# Side-chain changes in a nanobody against A-type ATP synthase subunit F

The target was subunit F of an archaeal A-type ATP synthase, part of the enzyme's central stalk.

Target sequence: MELAVIGKSEFVTGFRLAGISKVYETPDIPATESAVRSVLEDKSVGILVMHNDDIGNLPEVLRKNLNESVQPTVVALGGSGSGSTSLREKIKQAVGVDLWK

Starting nanobody (VHH): EVKLVESGGGLVQPGGSLRLSCAASGFTFSISHMGWYRQTPGKQRDLVADILSSGRTLYGDSVKGRFTISRDNTKNTVYLQMNSLKPEDTAVYYCAADVITYVPVKYWGQGTQVTVSS

Here is the predicted structure of the unmutated complex.
Amino acid sequence: MELAVIGKSEFVTGFRLAGISKVYETPDIPATESAVRSVLEDKSVGILVMHNDDIGNLPEVLRKNLNESVQPTVVALGGSGSGSTSLREKIKQAVGVDLWK
Amino acid sequence: EVKLVESGGGLVQPGGSLRLSCAASGFTFSISHMGWYRQTPGKQRDLVADILSSGRTLYGDSVKGRFTISRDNTKNTVYLQMNSLKPEDTAVYYCAADVITYVPVKYWGQGTQVTVSS
Repeated sequence: MELAVIGKSEFVTGFRLAGISKVYETPDIPATESAVRSVLEDKSVGILVMHNDDIGNLPEVLRKNLNESVQPTVVALGGSGSGSTSLREKIKQAVGVDLWK
Repeated sequence: EVKLVESGGGLVQPGGSLRLSCAASGFTFSISHMGWYRQTPGKQRDLVADILSSGRTLYGDSVKGRFTISRDNTKNTVYLQMNSLKPEDTAVYYCAADVITYVPVKYWGQGTQVTVSS
């Protein structure tokens, strides 16, 4: 099972540098919708990482499906209050690997 | 040239059924995601149902259990079976194709009118 990332340039750059191969750089809402559909059909993807804002901007059908999805398991990142350590731990728990090492 | 041609719309009484078809050409249908949207005057187009290239289907809450999206890759056609129709389902229904290349591109059909009225 692989990890995929969908998001704007600033969101996805770190994942790309960490060697994630399934990175979908999406500058706007239509591109984000298309990437979400592609990831949902890709049976090799076990984990999908997206920013909370991008998930929130999706049509209700897609947003609800992502929230209920088991394959891929969706890891929503972004927002505040927890700091970078909490974010790093959420990703580590979801993917089983520390991407910041 | 990408073409999407909808058919099957019409006037139907509440509780009735319609089957919409969308014939597609000009792209590789079997690897594309297909969907049905609907639009009422003064409102944005709403996603009603998606069918992914794998055959996985997604539905809006207001149509779940009443509408069924399907595809036939041998005929390059996507269908929307609409049962238990309500006046609230009255709209122009659009077929859409989601083709991901270097730049994601969405293509639309011309739309077909569905009217549910006594």

Residues are numbered sequentially along each chain, without an antibody numbering scheme. The site on the target comprised helical residues between P30 and E41, others between V61 and N65, and the loop residue P59. All structures and binding effects were predicted by computer, and none was measured. Each design was made by changing the best binder so far, called the incumbent, and was then compared with it.

## 1. L52V+I100L

For L52V+I100L, the predicted binding verdict was unfavorable. The first change shortened a hydrophobic side chain in CDR2, and the second moved the branch point of one in CDR3. Neither the starting nanobody nor this variant could be placed reliably on the target, so contacts could not explain the result.

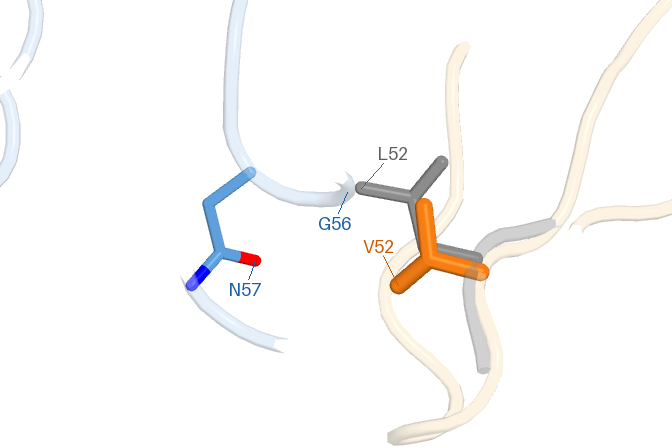
L52V near target G56 and N57, with the old binder laid onto the new pose, the old side chain gray, the new one orange and target residues blue. In every panel, a dashed line is a polar contact in that particular model; some don't hold up in repeat predictions, and the text doesn't count them.

## 2. H33R

The H33R variant was predicted to be a worse binder than the incumbent. In CDR1, a compact, mostly neutral ring gave way to a long, positively charged side chain. With no dependable pose for either design, the cost could not be assigned to size or charge.

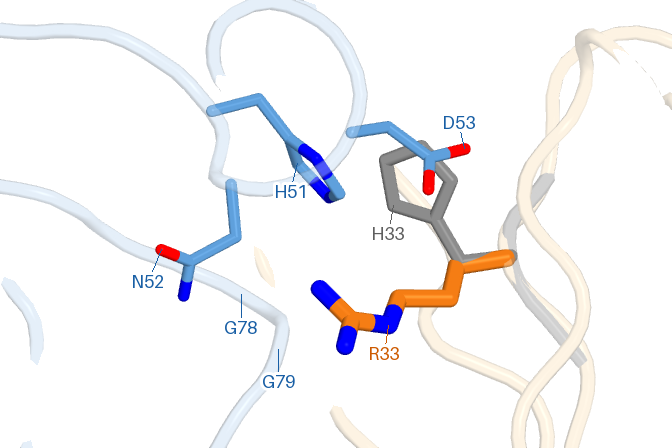
H33R with target H51, N52, D53, G78 and G79, the old binder laid onto the new pose.

## 3. H33D+P104V

It seemed that H33D+P104V left the modelled affinity lower. The design put a short acid in CDR1 and replaced a backbone-restraining proline in CDR3 with valine. The binding geometry remained uncertain, and either change could have been responsible.

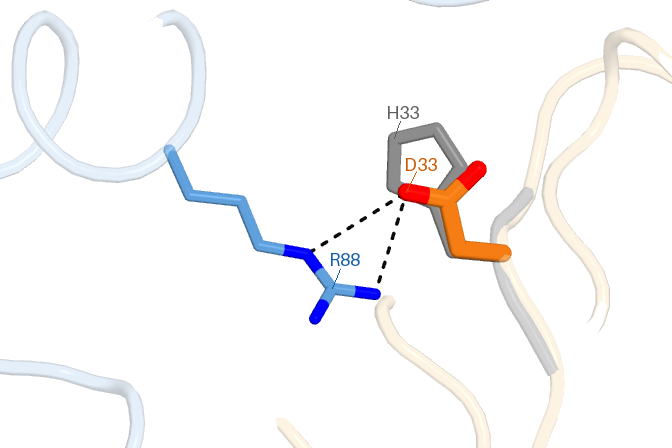
H33D with target R88, the old binder laid onto the new pose.

## 4. D50E

The computed consequence of D50E for complex formation was a loss. This CDR2 change kept the negative charge but moved it one methylene farther from the backbone. That suggested side-chain length mattered here, although there were no trustworthy contacts to show why.

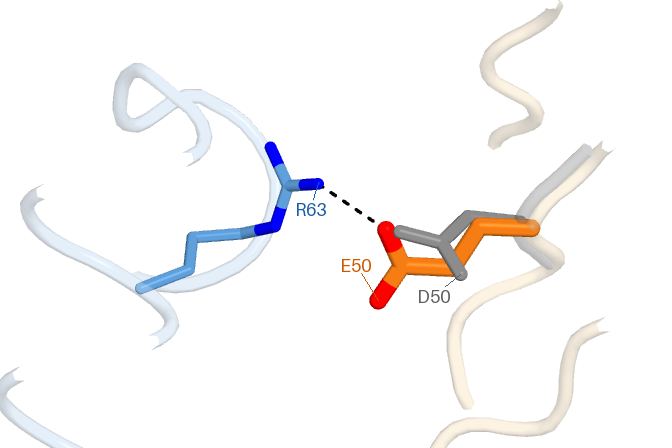
D50E with target R63, the old binder laid onto the new pose.

## 5. S54D

According to the prediction, S54D made the binder worse at holding the target. A small hydroxyl in CDR2 became a carboxylate, which generally costs more to strip of water. Whether that applied here was unclear, because neither design settled into a reliable pose.

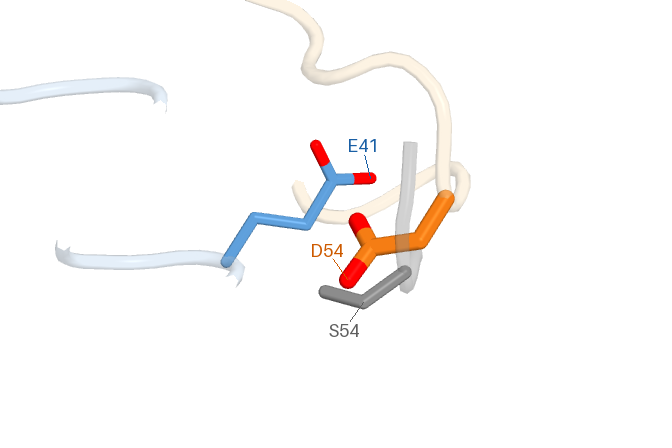
S54D shown with target E41.

## 6. D98S+I100L

With D98S+I100L in place, the binder was predicted to underperform the incumbent. CDR3 lost a negative charge and had a hydrophobic side chain reshaped, again without interpretable contacts. I100L had now appeared in two unfavorable designs, but never alone, so it could not be singled out.

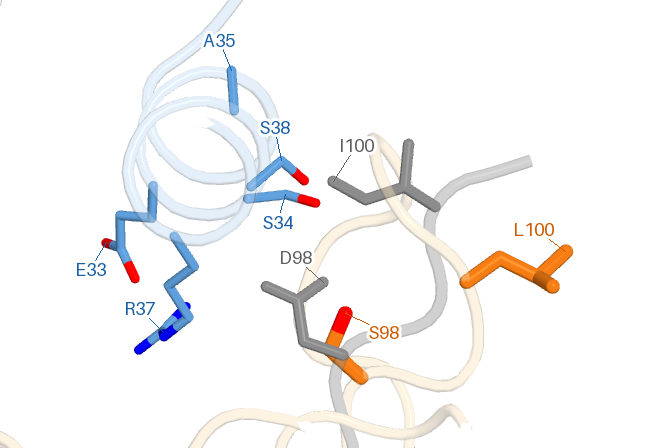
D98S+I100L with target E33, S34, A35, R37 and S38.

## 7. P104V+K106R

The computed verdict on P104V+K106R was unfavorable. Both changes lay in CDR3, where one removed the proline ring and the other kept a positive charge but spread it over a broader group. The complex was still too uncertain to offer an explanation, and the starting nanobody remained the incumbent.

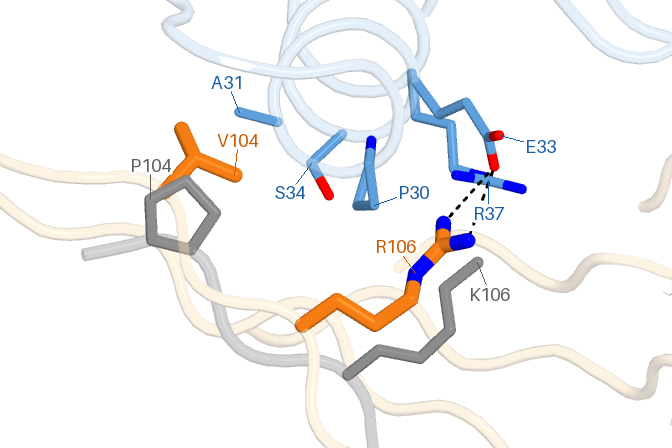
P104V+K106R with target P30, A31, E33, S34 and R37.

## 8. S53R

The S53R variant was modelled as a better binder than the incumbent. Whereas the serine version had no well-defined position on the target, this one could be placed, with its new CDR2 arginine just grazing target E41.

A long, positive side chain is a natural partner for an exposed glutamate, so charge attraction may have helped to orient the binder. So light a contact was only a partial explanation, however. S53R was carried forward.

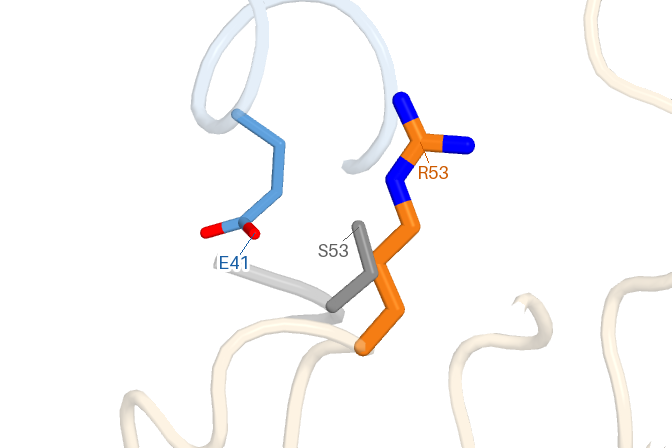
S53R shown with target E41.

## 9. H33E+T101Y

H33E+T101Y appeared to leave the predicted affinity far lower. In the incumbent, binder H33 rested against target R37 and E41, while T101 in CDR3 made no consistent contact. After the changes, the binder could no longer be placed with confidence.

A glutamate at position 33 might have paired with target R37, but it would also have sat near the like charge of target E41. Every charged replacement tried at this position had been part of a poorer design, which suggested that this mixed-charge patch suited a neutral residue. The bulky tyrosine at 101 could also have contributed.

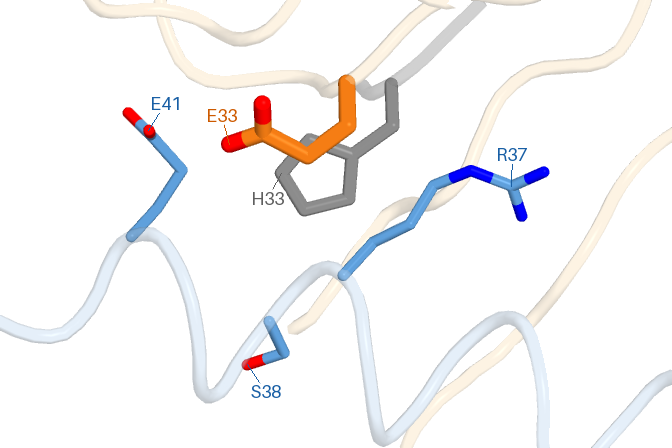
H33E with target R37, S38 and E41.

## 10. D98K

For D98K, the predicted effect on complex formation was a large loss. Binder D98 in CDR3 had lain against target S34 and R37, forming a salt bridge with the arginine. The lysine variant had no reliable pose. Reversing the charge would have put a long, positive side chain beside target R37, so repulsion was a plausible cause.

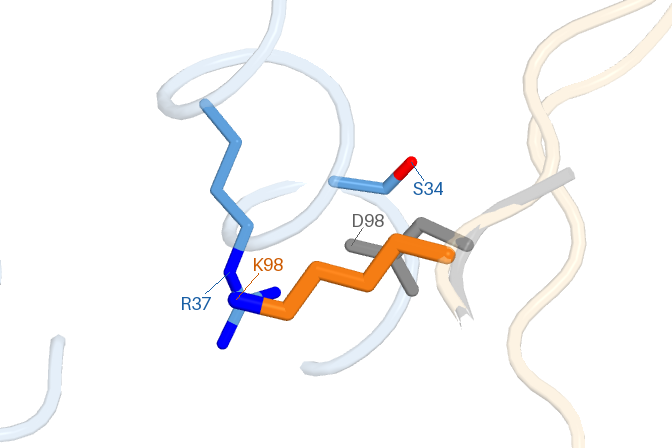
D98K with target S34 and R37, the variant laid onto the earlier design's pose.

## 11. D98I+I100V

By the prediction, D98I+I100V made the binder better at holding the target. Isoleucine at 98 gave up the salt bridge to target R37 and lay against target E33 and S34. Position 100 only brushed target S34, whether it held isoleucine or valine.

Contacts also shifted elsewhere. Binder S54 came to rest against target E41, while binder H33 lost its contact with that residue and framework L47 lost its contact with target L62. Framework D61 was no longer close to the like charge of target E60.

The salt bridge at 98 was evidently dispensable, so the trouble with lysine had probably gone beyond losing it. A branched hydrophobic residue may have fitted the helix surface well, though neither change was tested alone. Both were carried forward with S53R.

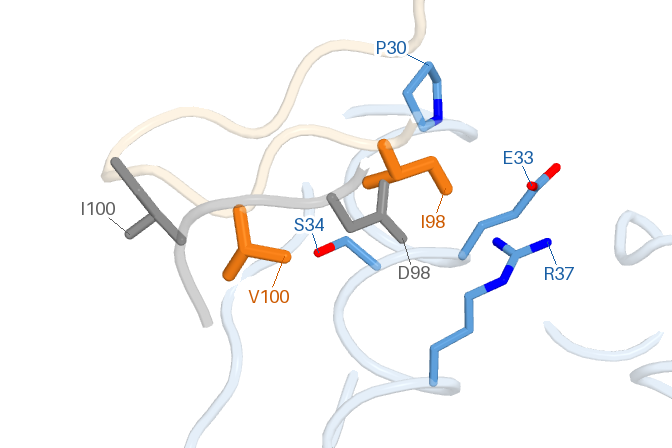
D98I+I100V with target P30, E33, S34 and R37.

## 12. R53S

With R53S restoring the original serine, the binder was expected to underperform the incumbent. By this stage, binder R53 lay against target E41 and formed a salt bridge with it. Serine replaced those interactions with side-chain and backbone hydrogen bonds to the same glutamate.

Elsewhere, binder P104 lost contact with target A31, and binder K106 came near the like charge of target R37. Hydrogen bonding apparently did not make up for arginine's reach and charge, and R53 stayed.

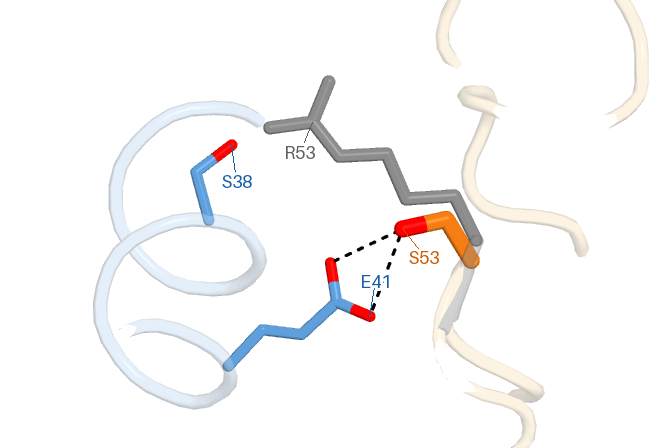
R53S with target S38 and E41.

## 13. H33F

For H33F, the predicted binding verdict was strongly favorable. Histidine had leaned on target R37 and hydrogen-bonded to target S38. Phenylalanine gave up that bond but spread across target S34, R37 and S38. Binder R53 also gained a hydrogen bond to target S38 and a backbone hydrogen bond to target E41.

Residues three or four apart share a face of a helix. The nonpolar ring probably covered that face well, including the hydrocarbon stem of target R37, without the burial cost of the charged residues tried earlier. Because it was made alone, H33F could be credited with the gain, and it joined the incumbent.

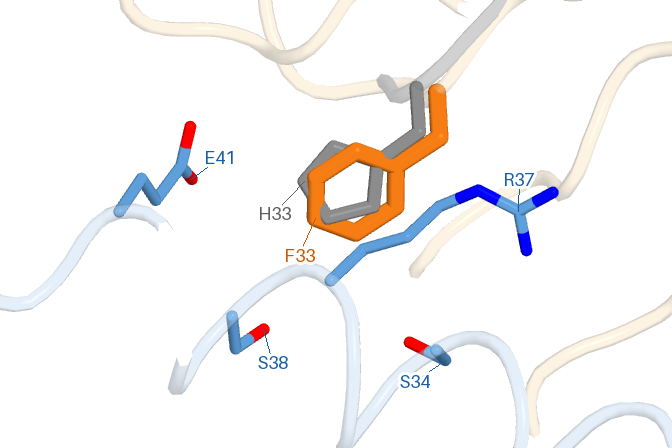
H33F with target S34, R37, S38 and E41.

## 14. R53S+S54G

The modelled consequence of R53S+S54G for complex formation was a large loss. Serine at 53 still hydrogen-bonded to target E41, but lacked arginine's salt bridge and packing there, as well as its hydrogen bond to target S38. Glycine at 54 kept a backbone hydrogen bond to target E41 while losing serine's side-chain hydrogen bond and packing.

Together the changes stripped much of CDR2's contact with this glutamate, and glycine may also have loosened the loop. The drop exceeded that for R53S alone, but the incumbent had changed in between, so the difference could not be assigned cleanly to S54G.

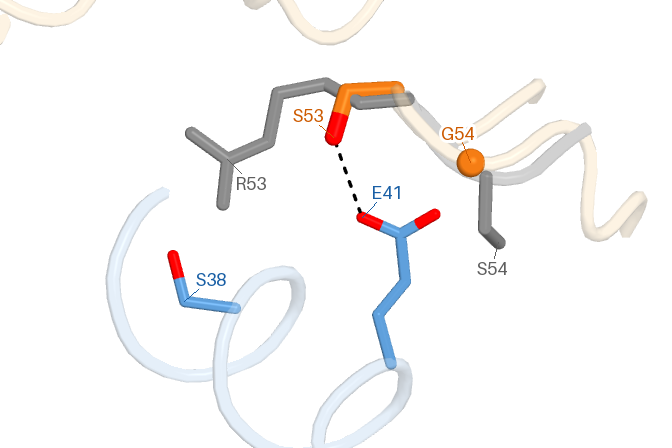
R53S+S54G with target S38 and E41.

## 15. D50Y

According to the calculation, D50Y made the binder far worse at holding the target. Binder D50 had sat against target R37 in a salt bridge, and with tyrosine there the complex had no dependable geometry.

The change probably both deprived the target arginine of a counter-charge and crowded the space around it. Since even glutamate had been unfavorable in the starting nanobody, position 50 seemed to call for a short side chain as well as an acidic one.

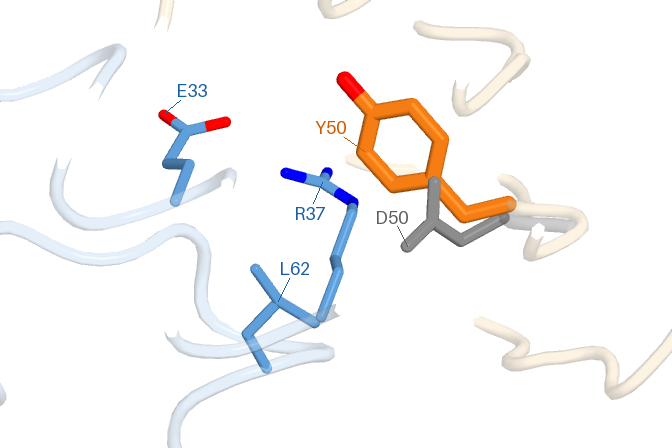
D50Y with target E33, R37 and L62, the variant laid onto the earlier design's pose.

## 16. R53L+Y59R

The R53L+Y59R variant was computed to be a worse binder than the incumbent. Leucine at 53 preserved the packing and backbone hydrogen bond with target E41, but could form neither the salt bridge nor the hydrogen bond to target S38. Binder position 59, also in CDR2, made only glancing contact with target V61 before and after.

The contacts pointed to position 53, where bulk seemed a poor substitute for arginine's charged tip. An effect of Y59R could not be excluded.

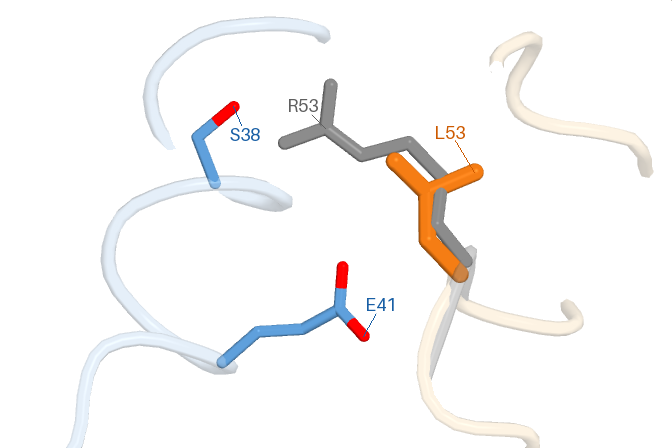
R53L with target S38 and E41.

## 17. S54D+Y59F

It seemed that S54D+Y59F left the predicted affinity about where it was. Aspartate at 54 kept the backbone hydrogen bond and packing with target E41, but traded serine's side-chain hydrogen bond for a close approach of like charges. Phenylalanine at 59 skimmed target V61, as tyrosine had.

Binder F33 gained contact with target E41, while binder R56 lost its hydrogen bond to target N65. These effects may have offset one another, although the contacts did not explain why S54D was tolerated here and unfavorable in design 5. The incumbent was retained.

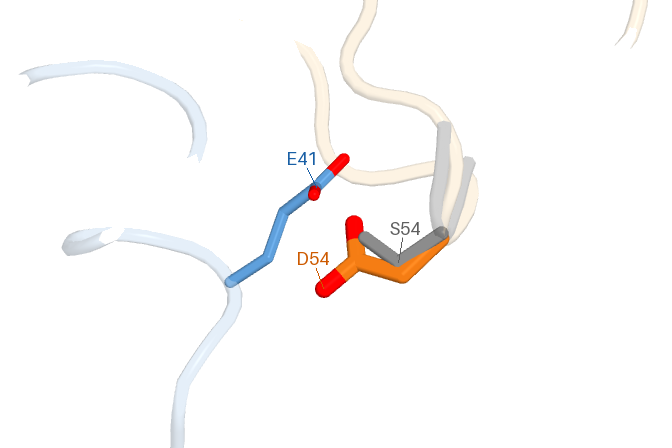
S54D shown with target E41.

## 18. S54Y+P104V

With S54Y+P104V in place, the binder was predicted to roughly match the incumbent. Tyrosine at 54 lost serine's side-chain hydrogen bond but kept the backbone bond and packing with target E41. At binder position 104, proline had touched target A31 and S34, whereas valine touched target P30 and A31. Binder R53 lost its hydrogen bond to target S38.

Both positions seemed able to accept a different shape while staying in contact, at least in this combination. Neither change was carried forward.

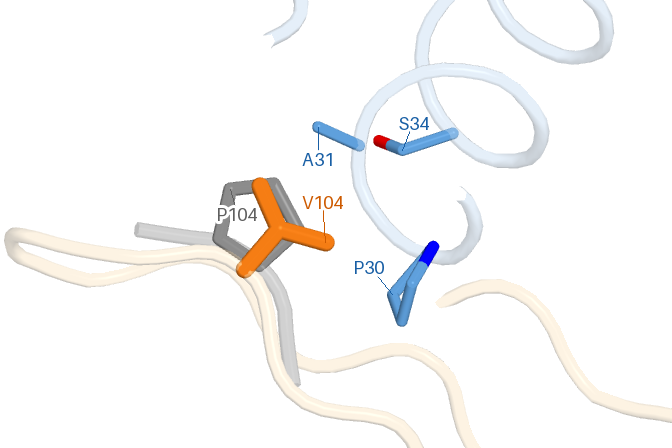
P104V with target P30, A31 and S34.

## The resulting nanobody

The overall best was design 13, carrying H33F+S53R+D98I+I100V. It was predicted to bind far better than the starting nanobody, and its interface was modelled with confidence.

Final sequence: EVKLVESGGGLVQPGGSLRLSCAASGFTFSISFMGWYRQTPGKQRDLVADILRSGRTLYGDSVKGRFTISRDNTKNTVYLQMNSLKPEDTAVYYCAAIVVTYVPVKYWGQGTQVTVSS

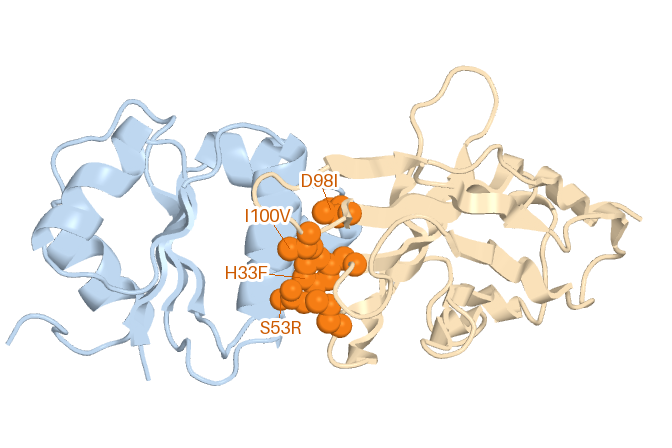
The whole final complex, with the target pale blue, the binder pale orange and the side chains that differ from the start as orange spheres.

## What this target wanted from a binder

The predictions favored a binder that covered the target helix bearing S34, R37, S38 and E41 and complemented its charges. Three binder positions had the clearest support: a nonpolar aromatic ring at 33 lying across the helix, a short acid at 50 paired with target R37, and an arginine at 53 paired with target E41. In CDR3, isoleucine at 98 and valine at 100 were favored as a pair, with 98 making the closer contact. Serine suited position 54, although larger residues were tolerated there alongside other changes.

Further contacts surrounded this core, but their individual worth was not isolated. Binder L52 lay against target R37 and E41, and binder P104 against target A31 and S34, while binder K106 touched target P30 and formed a salt bridge with target E33. Binder R56 hydrogen-bonded to the target's L40 backbone and N65, the latter also touched by binder L58. From the framework, L47 covered target P59 and V61, and D61 paired with target K64.

The predictions disfavored charged residues at binder position 33, longer or bulkier ones at 50, lysine at 98, and the loss of arginine at 53, especially together with glycine at 54.